Side-chain substitutions in a nanobody against amicyanin

The target is amicyanin, from Pseudomonadota: MNITLIRQCARQLAIALAIKGLVGAMPSACAEEPAQQVAAVSAPVVSIDNFAFNKDTLTVPAGTKVTWTNHDDMLHTIVDETKSFKSDPLDSGDSFSHVFDKPGTYKYFCSLHPHMTGTIIVQ

The starting binder is a nanobody of 122 residues: EVQLVESGGGVVQPGRSLRLSCAASGFTFSSAWMHWVRQAPGKGLEWIGNIIDKGYAFYNPSLKSLVTISRDDSTNTLYLQMNSLRAEDTAIYYCARVGYSGSFGRGGFDSWGKGTLVTVSS

In silico complex, binder last:
């Protein structure tokens, strides 16, 4: 028996007596929500720094809101090659967000700096 | 030889509109990302906006409601439409091209016109 798993449930049990299904540690009932569920993925942020998107390729599930934040002292934009989204120029500290509902591959670029490109893969 | 020649400047009254032109030659205009910038008396260069090879235009947020950039690839001409002109719009207006070696000149312009003067004065 994995004592670590039981202790984790026990700790939660001592604090959260309402946790149903904590009948012990036998089942694969803990689909082992280790860090995965705890990591309850915060909405991804792509930083723009030194004329680059810090995540060259980002893969997200459909329905994910992706946010770009400009950390440069220069204006940048976020423009989809197929025209499904387009930001206004972002000043330093500004952000742009887009929700990706449809699966696909979305290549994007900064319309002010020809070699700044990135990709969002939506599954 | 790359040439960019601005025209259409002059003296106009506040509240009026003015369209500037930039005649381009010596390169494949339809593939180029083209910009408008201006320099008011005693000031640094101010970026007005650009238009990329797919016809999308992007504007300085402080000017967005006042300007429109367009291009005519059949005549190799870039345009700047300015509306509701104010005295603070008095400047020399330049068109500029972004170079294909953008990795060396990160957002830098490799070709400029000589400019056209716009004076907004009553």
């Amino acid at each position: 028996m994995n004592i670590t798993l039981i202790r984790q449930c026990a700790r939660q049990l001592a604090i959260a007596l309402a946790i149903k299904g904590l009948v012990g540690a036998m089942p694969s009932a803990c689909a082992e929500e280790p860090a995965q569920q705890v990591a309850a993925v915060s909405a991804p942020v792509v930083s723009i720094d030194n004329f680059a998107f810090n995540k060259d390729t980002l893969t997200v599930p459909a329905g994910t809101k992706v946010t770009w934040t400009n950390h440069d002292d220069m204006l940048h934009t976020i423009v989809d090659e197929t025209k499904s989204f387009k930001s206004d120029p972002l000043d330093s500290g500004d952000s742009f967000s887009h929700v990706f509902d449809k699966p696909g591959t979305y290549k994007y670029f900064c319309s002010l700096h020809p070699h700044m490109t990135g990709t969002i893969i939506v599954q | 030889e790359v040439q960019l020649v601005e025209s259409g400047g002059g003296v106009v009254q506040p509240g009026r509109s003015l369209r500037l032109s930039c005649a381009a030659s010596g390169f494949t205009f339809s593939s180029a990302w083209m910009h408008w910038v201006r320099q008011a008396p005693g000031k640094g260069l101010e970026w007005i906006g650009n238009i990329i090879d797919k016809g999308y235009a992007f504007y300085n947020p402080s000017l967005k409601s006042l300007v429109t950039i367009s291009r005519d690839d059949s005549t190799n001409t870039l345009y700047l439409q300015m509306n509701s002109l104010r005295a603070e719009d008095t400047a020399i207006y330049y068109c500029a091209r972004v170079g294909y070696s953008g990795s060396f000149g990160r957002g830098g312009f490799d070709s400029w016109g000589k400019g056209t003067l716009v004076t907004v004065s009553s």

The site consists mostly of amicyanin's loops, notably the stretch from Cys110 to His115 that follows the strand residue Phe109. The binder's Trp33 (CDR1), Trp47 (framework), Asn50 and Ile52 (CDR2) gather here. CDR2 also reaches target Val79, Lys83 and Lys86, while CDR3 meets target Phe51 and His115. Numbering is sequential along each chain and follows no antibody scheme.

All structures, and all gains and losses in binding, are computed rather than measured. Each variant is made from the best binder so far, called the reference, and compared with it.

The first variant changes isoleucine 52 to leucine and lysine 54 to arginine. Ile52 rests on target Phe109 and Ser111, while Lys54 grazes target Lys83. For binding, the pair is predicted to be harmful. No reliable pose emerges to show which substitution is responsible.

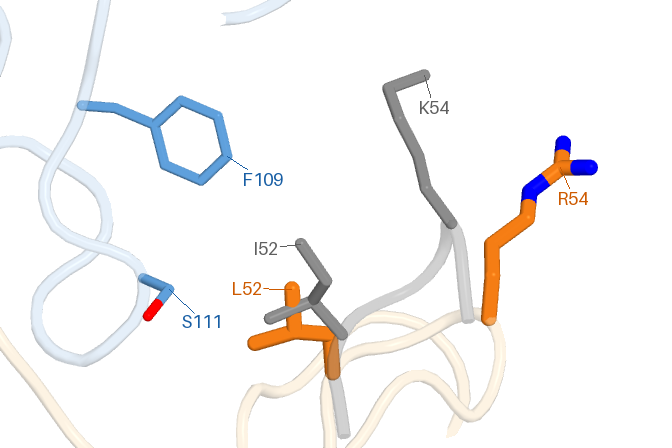
Isoleucine 52 to leucine and lysine 54 to arginine, with old side chains gray, new ones orange, and target Phe109 and Ser111 blue. Dashes in these pictures mark polar contacts in a single prediction; the text follows the consensus of the predictions, so the two can differ.

Tryptophan 33 to tyrosine comes with glycine 102 to serine. Trp33 lies against target Phe109, Ser111, His113 and Pro114; Gly102, in CDR3, has no steady partner. The computed effect on binding is strongly unfavorable. The variant cannot be placed with confidence. Tyrosine may cover too little of the loop, or serine may restrict CDR3.

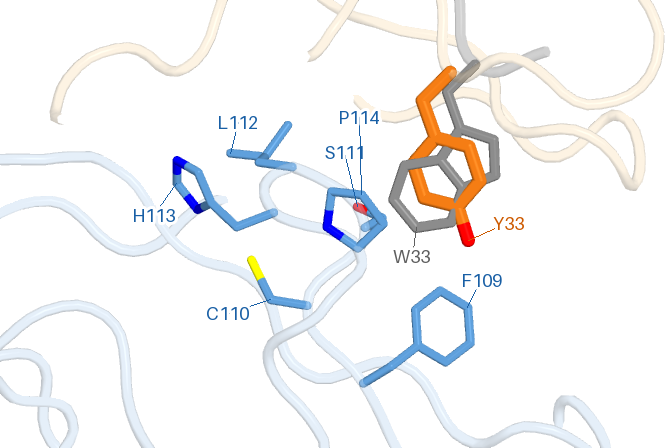
Tryptophan 33 to tyrosine, beside target Phe109 through Pro114.

Phenylalanine 58 to serine alters a CDR2 residue that touches target Thr77, Val79, Lys86 and Ser111. The model expects binding to fall sharply. It finds no dependable pose, probably because a small polar side chain cannot replace the ring's broad nonpolar contact.

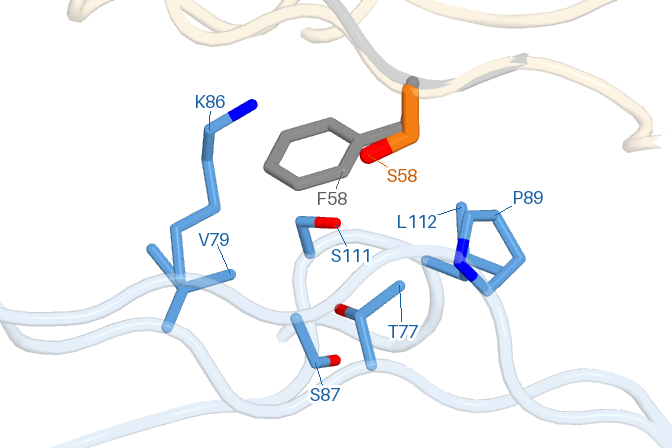
Phenylalanine 58 to serine, laid onto the reference pose near target Thr77, Val79, Lys86 and Ser111.

Lysine 54 to arginine is next paired with valine 98 to alanine. Lys54 skims target Lys83, and Val98, in CDR3, touches target Pro114. In the model, this looks like a worse binder than the reference. Its pose is uncertain, so contacts offer no explanation.

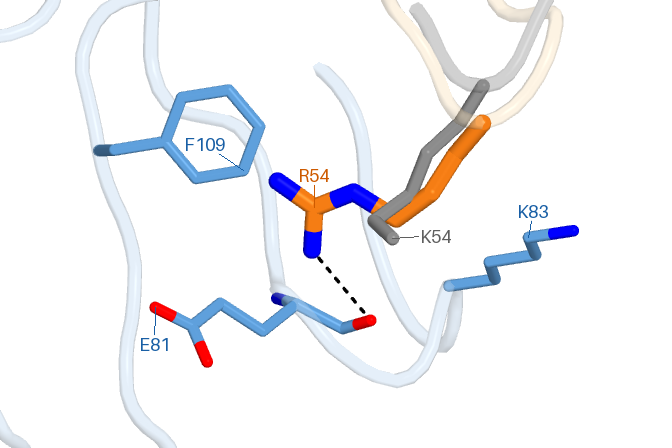
Lysine 54 to arginine, near target Glu81, Lys83 and Phe109.

Tyrosine 100 to proline alters a CDR3 residue whose backbone hydrogen-bonds to target His115. The modelled interface is plausibly more stable, and this variant becomes the reference. The bond persists, and the binder's framework Pro61 gains contact with target Leu75. Proline restricts backbone rotation and may hold the loop in a suitable shape.

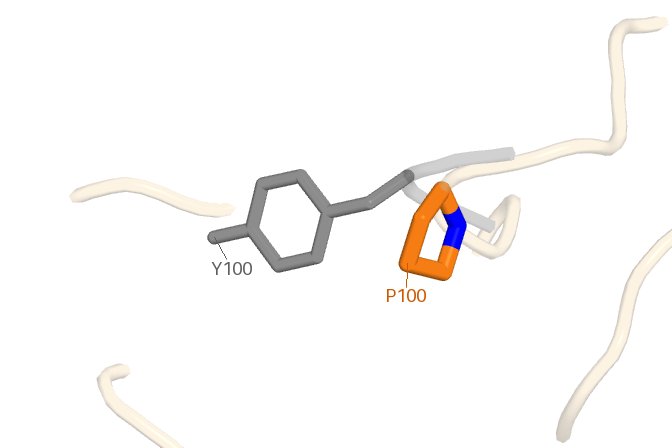
Tyrosine 100 to proline, with no target residue close enough to be drawn.

Tyrosine 56 to tryptophan accompanies valine 98 to alanine. In the reference, Tyr56 of CDR2 meets target Val79, Lys83 and Lys86, and Val98 has no steady contact. Predicted recognition of the target is better, and both substitutions are carried forward. Trp56 keeps the same partners, while Ala98 has none. The larger ring may better cover the valine and the lysines' hydrocarbon stems, although its effect is not isolated.

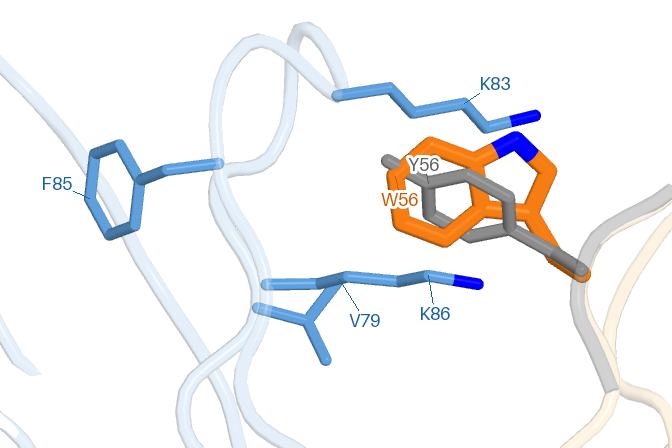
Tyrosine 56 to tryptophan, among target Val79, Lys83, Phe85 and Lys86.

Tryptophan 33 to phenylalanine is combined with tryptophan 56 to tyrosine. Trp33 now touches target Phe109, Ser111 and Pro114, and Trp56 covers target Val79, Lys83 and Lys86. For binding, the combination is predicted to be very harmful. Both smaller rings keep these partners, perhaps with less surface buried. Target Pro89 trades the binder's Phe58 for its Trp47, and binder Pro61 leaves target Leu75.

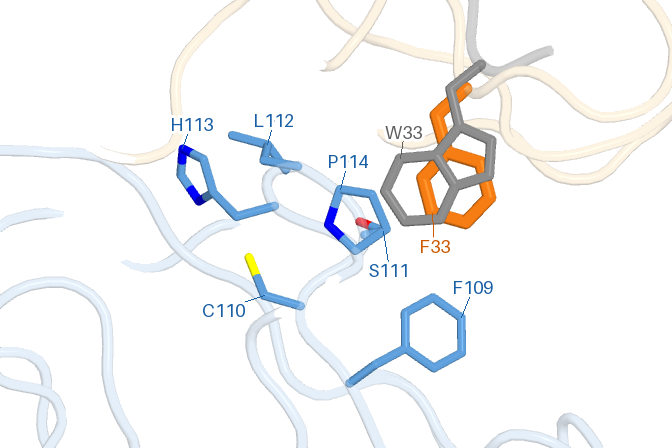
Tryptophan 33 to phenylalanine, beside target Phe109 through Pro114.

Another variant joins tryptophan 56 to tyrosine with phenylalanine 104 to leucine. Trp56 covers its valine and lysine patch; Phe104, in CDR3, touches target Met74, Leu75 and Leu112 and hydrogen-bonds through its backbone to target His113. The computed effect on binding is strongly unfavorable. Tyr56 retains only target Lys83, Leu104 merely brushes target Phe51 and His113, and binder Asp53 loses its salt bridge to target Lys83. Packing appears to loosen in both loops.

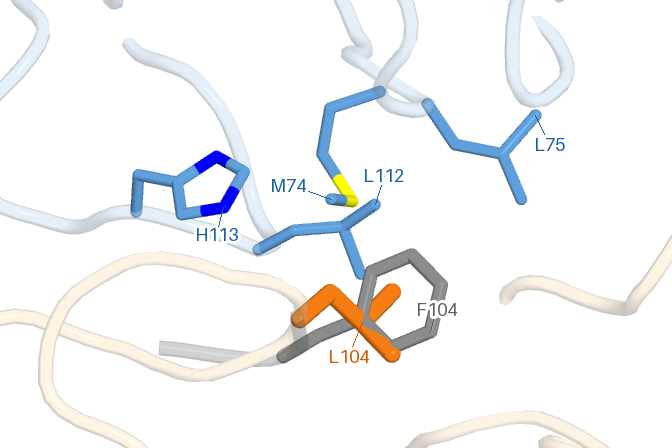
Phenylalanine 104 to leucine, near target Met74, Leu75, Leu112 and His113.

Isoleucine 52 to tyrosine replaces an aliphatic contact with target Phe109 and Ser111. The model expects binding to fall steeply. No trustworthy pose results. Since the leucine variant also fares poorly, this position may need isoleucine's particular branched shape.

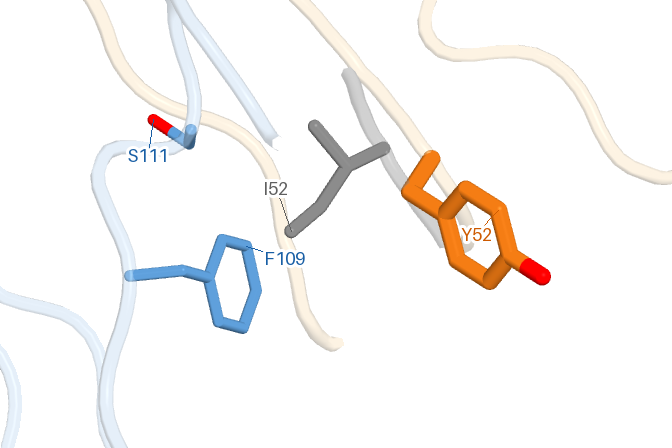
Isoleucine 52 to tyrosine, beside target Phe109 and Ser111.

Within CDR3, phenylalanine 104 to tryptophan comes with arginine 106 to tyrosine. Phe104 lies on target Met74, Leu75 and Leu112, and Arg106 on target Phe51. In the model, this looks like a far better binder, and it becomes the reference. Trp104 packs against target Met74 alone and keeps the backbone bond to target His113, while Tyr106 spans target Phe51 and His115. Binder Ser103 gains a hydrogen bond to the backbone of target Leu112, and binder Trp47 reaches target Pro89. Tyrosine may suit its aromatic neighbours, but the credit belongs to the pair.

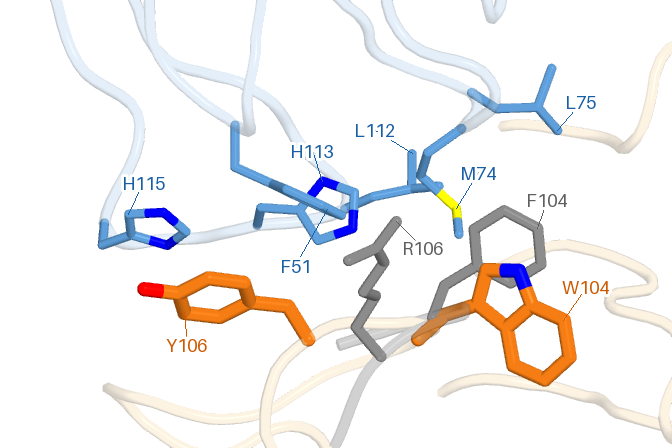
Phenylalanine 104 to tryptophan and arginine 106 to tyrosine, near target Phe51, Met74, His113 and His115.

Tryptophan 33 to valine is paired with proline 100 to valine. Trp33 sits on target Phe109, Ser111 and Pro114, while Pro100 now only grazes target His115. The modelled interface is plausibly much less stable. The pose is unresolved; valine is probably too short to stand in for tryptophan, and CDR3 may also lose rigidity.

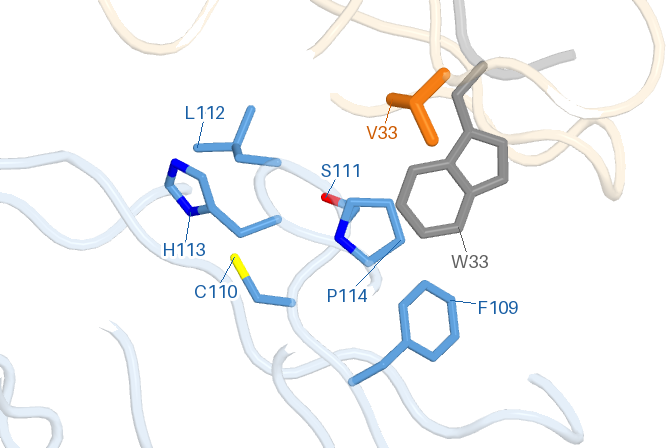
Tryptophan 33 to valine, beside target Phe109 through Pro114.

Serine 103 to alanine accompanies tyrosine 106 to arginine. Ser103 bonds to the backbone of target Leu112, and Tyr106 touches target Phe51 and His115. Predicted recognition is poorer. Lacking a hydroxyl, Ala103 only brushes target Leu112 and His113. Arg106 keeps target Phe51 and bonds to the backbone of target Asn50, which apparently does not repay the lost contacts.

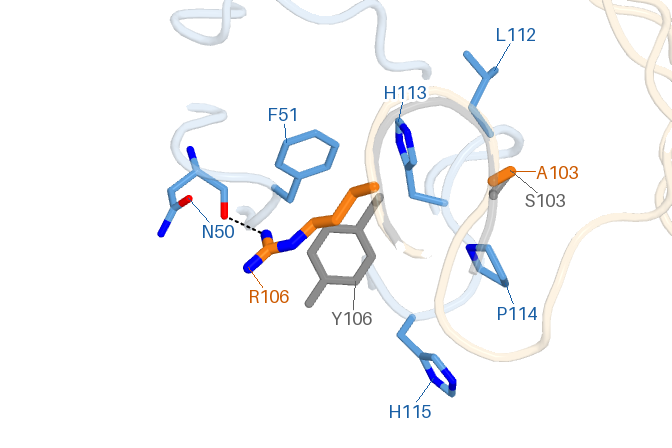
Tyrosine 106 to arginine and serine 103 to alanine, near target Asn50, Phe51, Leu112 and His115.

Tryptophan 56 to tyrosine is next combined with alanine 57 to threonine. Trp56 covers target Val79, Lys83 and Lys86, the last of which Ala57 skims. For binding, the pair is predicted to be very harmful. The pose shifts: Tyr56 scarcely reaches target Lys83, Thr57 has no steady partner, and binder Ile52 leaves target Phe109 and Ser111. The binder's Trp33 and His35 gain contacts with target Leu112, seemingly too little to offset the loosening of CDR2.

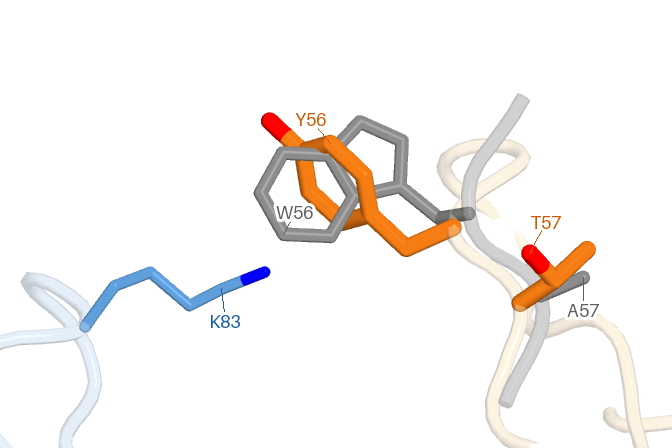
Tryptophan 56 to tyrosine and alanine 57 to threonine near target Lys83, with the reference laid onto the new pose.

Tyrosine 59 to asparagine comes with tryptophan 104 to serine. Tyr59, in CDR2, grazes target Pro89; Trp104 touches target Met74 and bonds to target His113. The computed effect on binding is strongly unfavorable. Asn59 still grazes the proline and Ser104 still meets the methionine, but the histidine bond disappears and binder Tyr106 leaves target Phe51. Although new backbone bonds form elsewhere, CDR3 may need a large ring at 104 to seat properly.

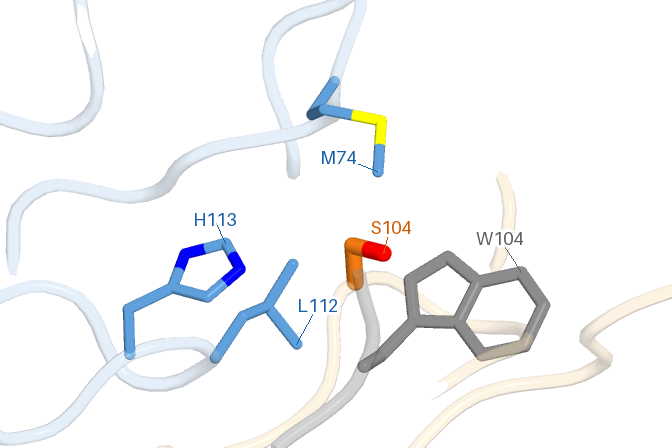
Tryptophan 104 to serine, near target Met74, Leu112 and His113.

Tryptophan 33 to tyrosine and tryptophan 56 to tyrosine alter the rings on the target's Phe109 and Val79 patches, respectively. The model expects binding to fall sharply. No convincing pose is found, but the result suggests that aromatic character alone is insufficient at one or both positions.

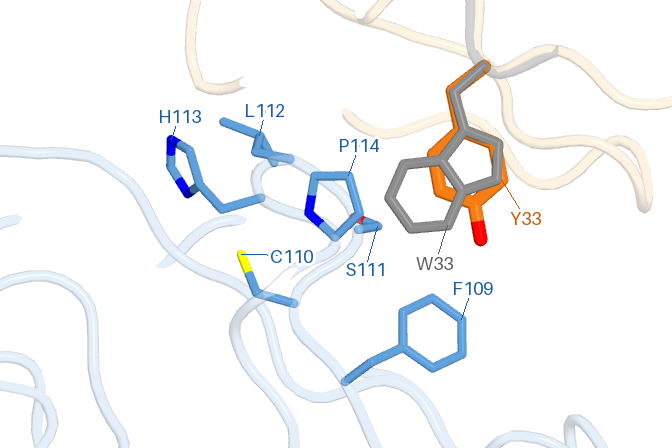
Tryptophan 33 to tyrosine, laid onto the reference pose beside target Phe109 through Pro114.

Proline 100 to tyrosine is paired with serine 103 to leucine. Pro100 skims target His115, and Ser103 bonds to the backbone of target Leu112. In the model, this looks like a far worse binder than the reference. Tyr100 also skims target His115, while Leu103 packs against it. The missing hydroxyl, added bulk and a freer backbone could each contribute.

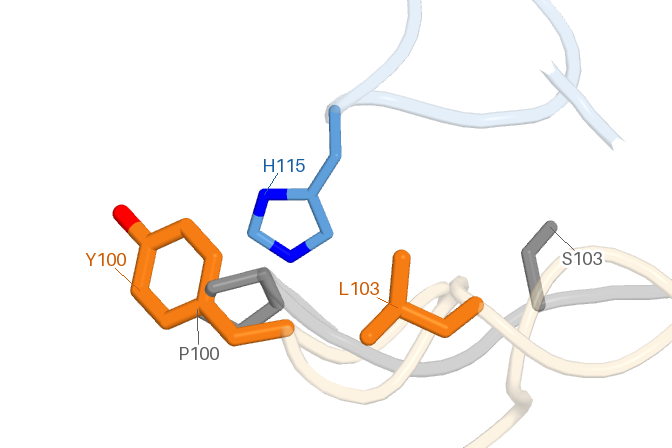
Serine 103 to leucine and proline 100 to tyrosine near target His115, with the reference laid onto the new pose.

Tryptophan 56 to glutamine accompanies tryptophan 104 to serine. Trp56 touches target Val79, Lys83 and Lys86, and Trp104 engages target Met74 and His113. The modelled interface is plausibly much less stable. No reliable pose remains, perhaps because smaller polar side chains remove nonpolar surface from both loops.

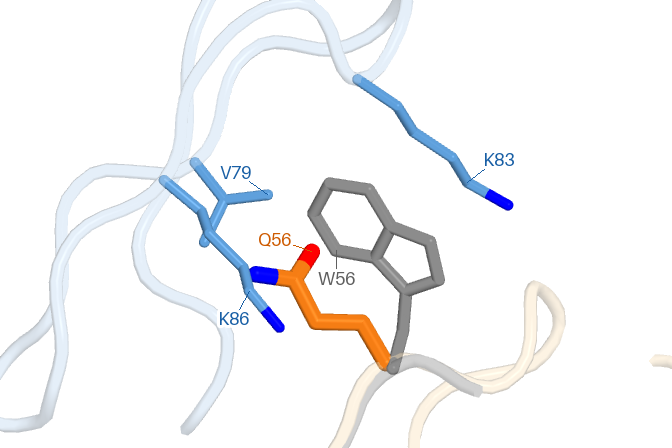
Tryptophan 56 to glutamine, laid onto the reference pose near target Val79, Lys83 and Lys86.

The best design overall differs from the start by Trp56, Ala98, Pro100, Trp104 and Tyr106. It is predicted to bind far better, and its interface is modelled with confidence. Its sequence is: EVQLVESGGGVVQPGRSLRLSCAASGFTFSSAWMHWVRQAPGKGLEWIGNIIDKGWAFYNPSLKSLVTISRDDSTNTLYLQMNSLRAEDTAIYYCARAGPSGSWGYGGFDSWGKGTLVTVSS

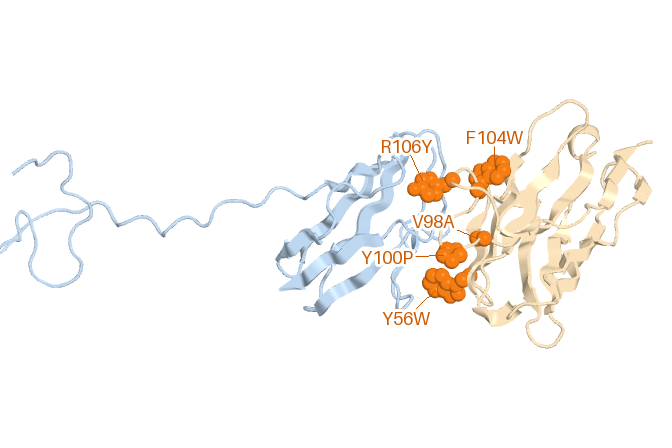
The whole final complex, with the target pale blue, the binder pale orange and side chains that differ from the start as orange spheres.

Against amicyanin, the predictions favor broad aromatic side chains: Trp33 on target Phe109, Ser111 and Pro114, Trp56 and Phe58 around target Val79 and Lys86, Trp104 on target Met74, and Tyr106 on target Phe51 and His115. They also favor a compact isoleucine at binder position 52 and proline at 100. Polar contacts complete the modelled interface, with binder Asn50 and Ser103 bonding to the target backbone at Ser111 and Leu112, and binder Asp53 pairing with target Lys83.

The predictions argue against shrinking the binder's rings at 33, 56, 58 or 104, placing a bulky ring at 52, introducing arginine at 54, or removing the hydroxyl at 103. Only positions 52, 58 and 100 are tested alone, so the other preferences are inferred from paired substitutions.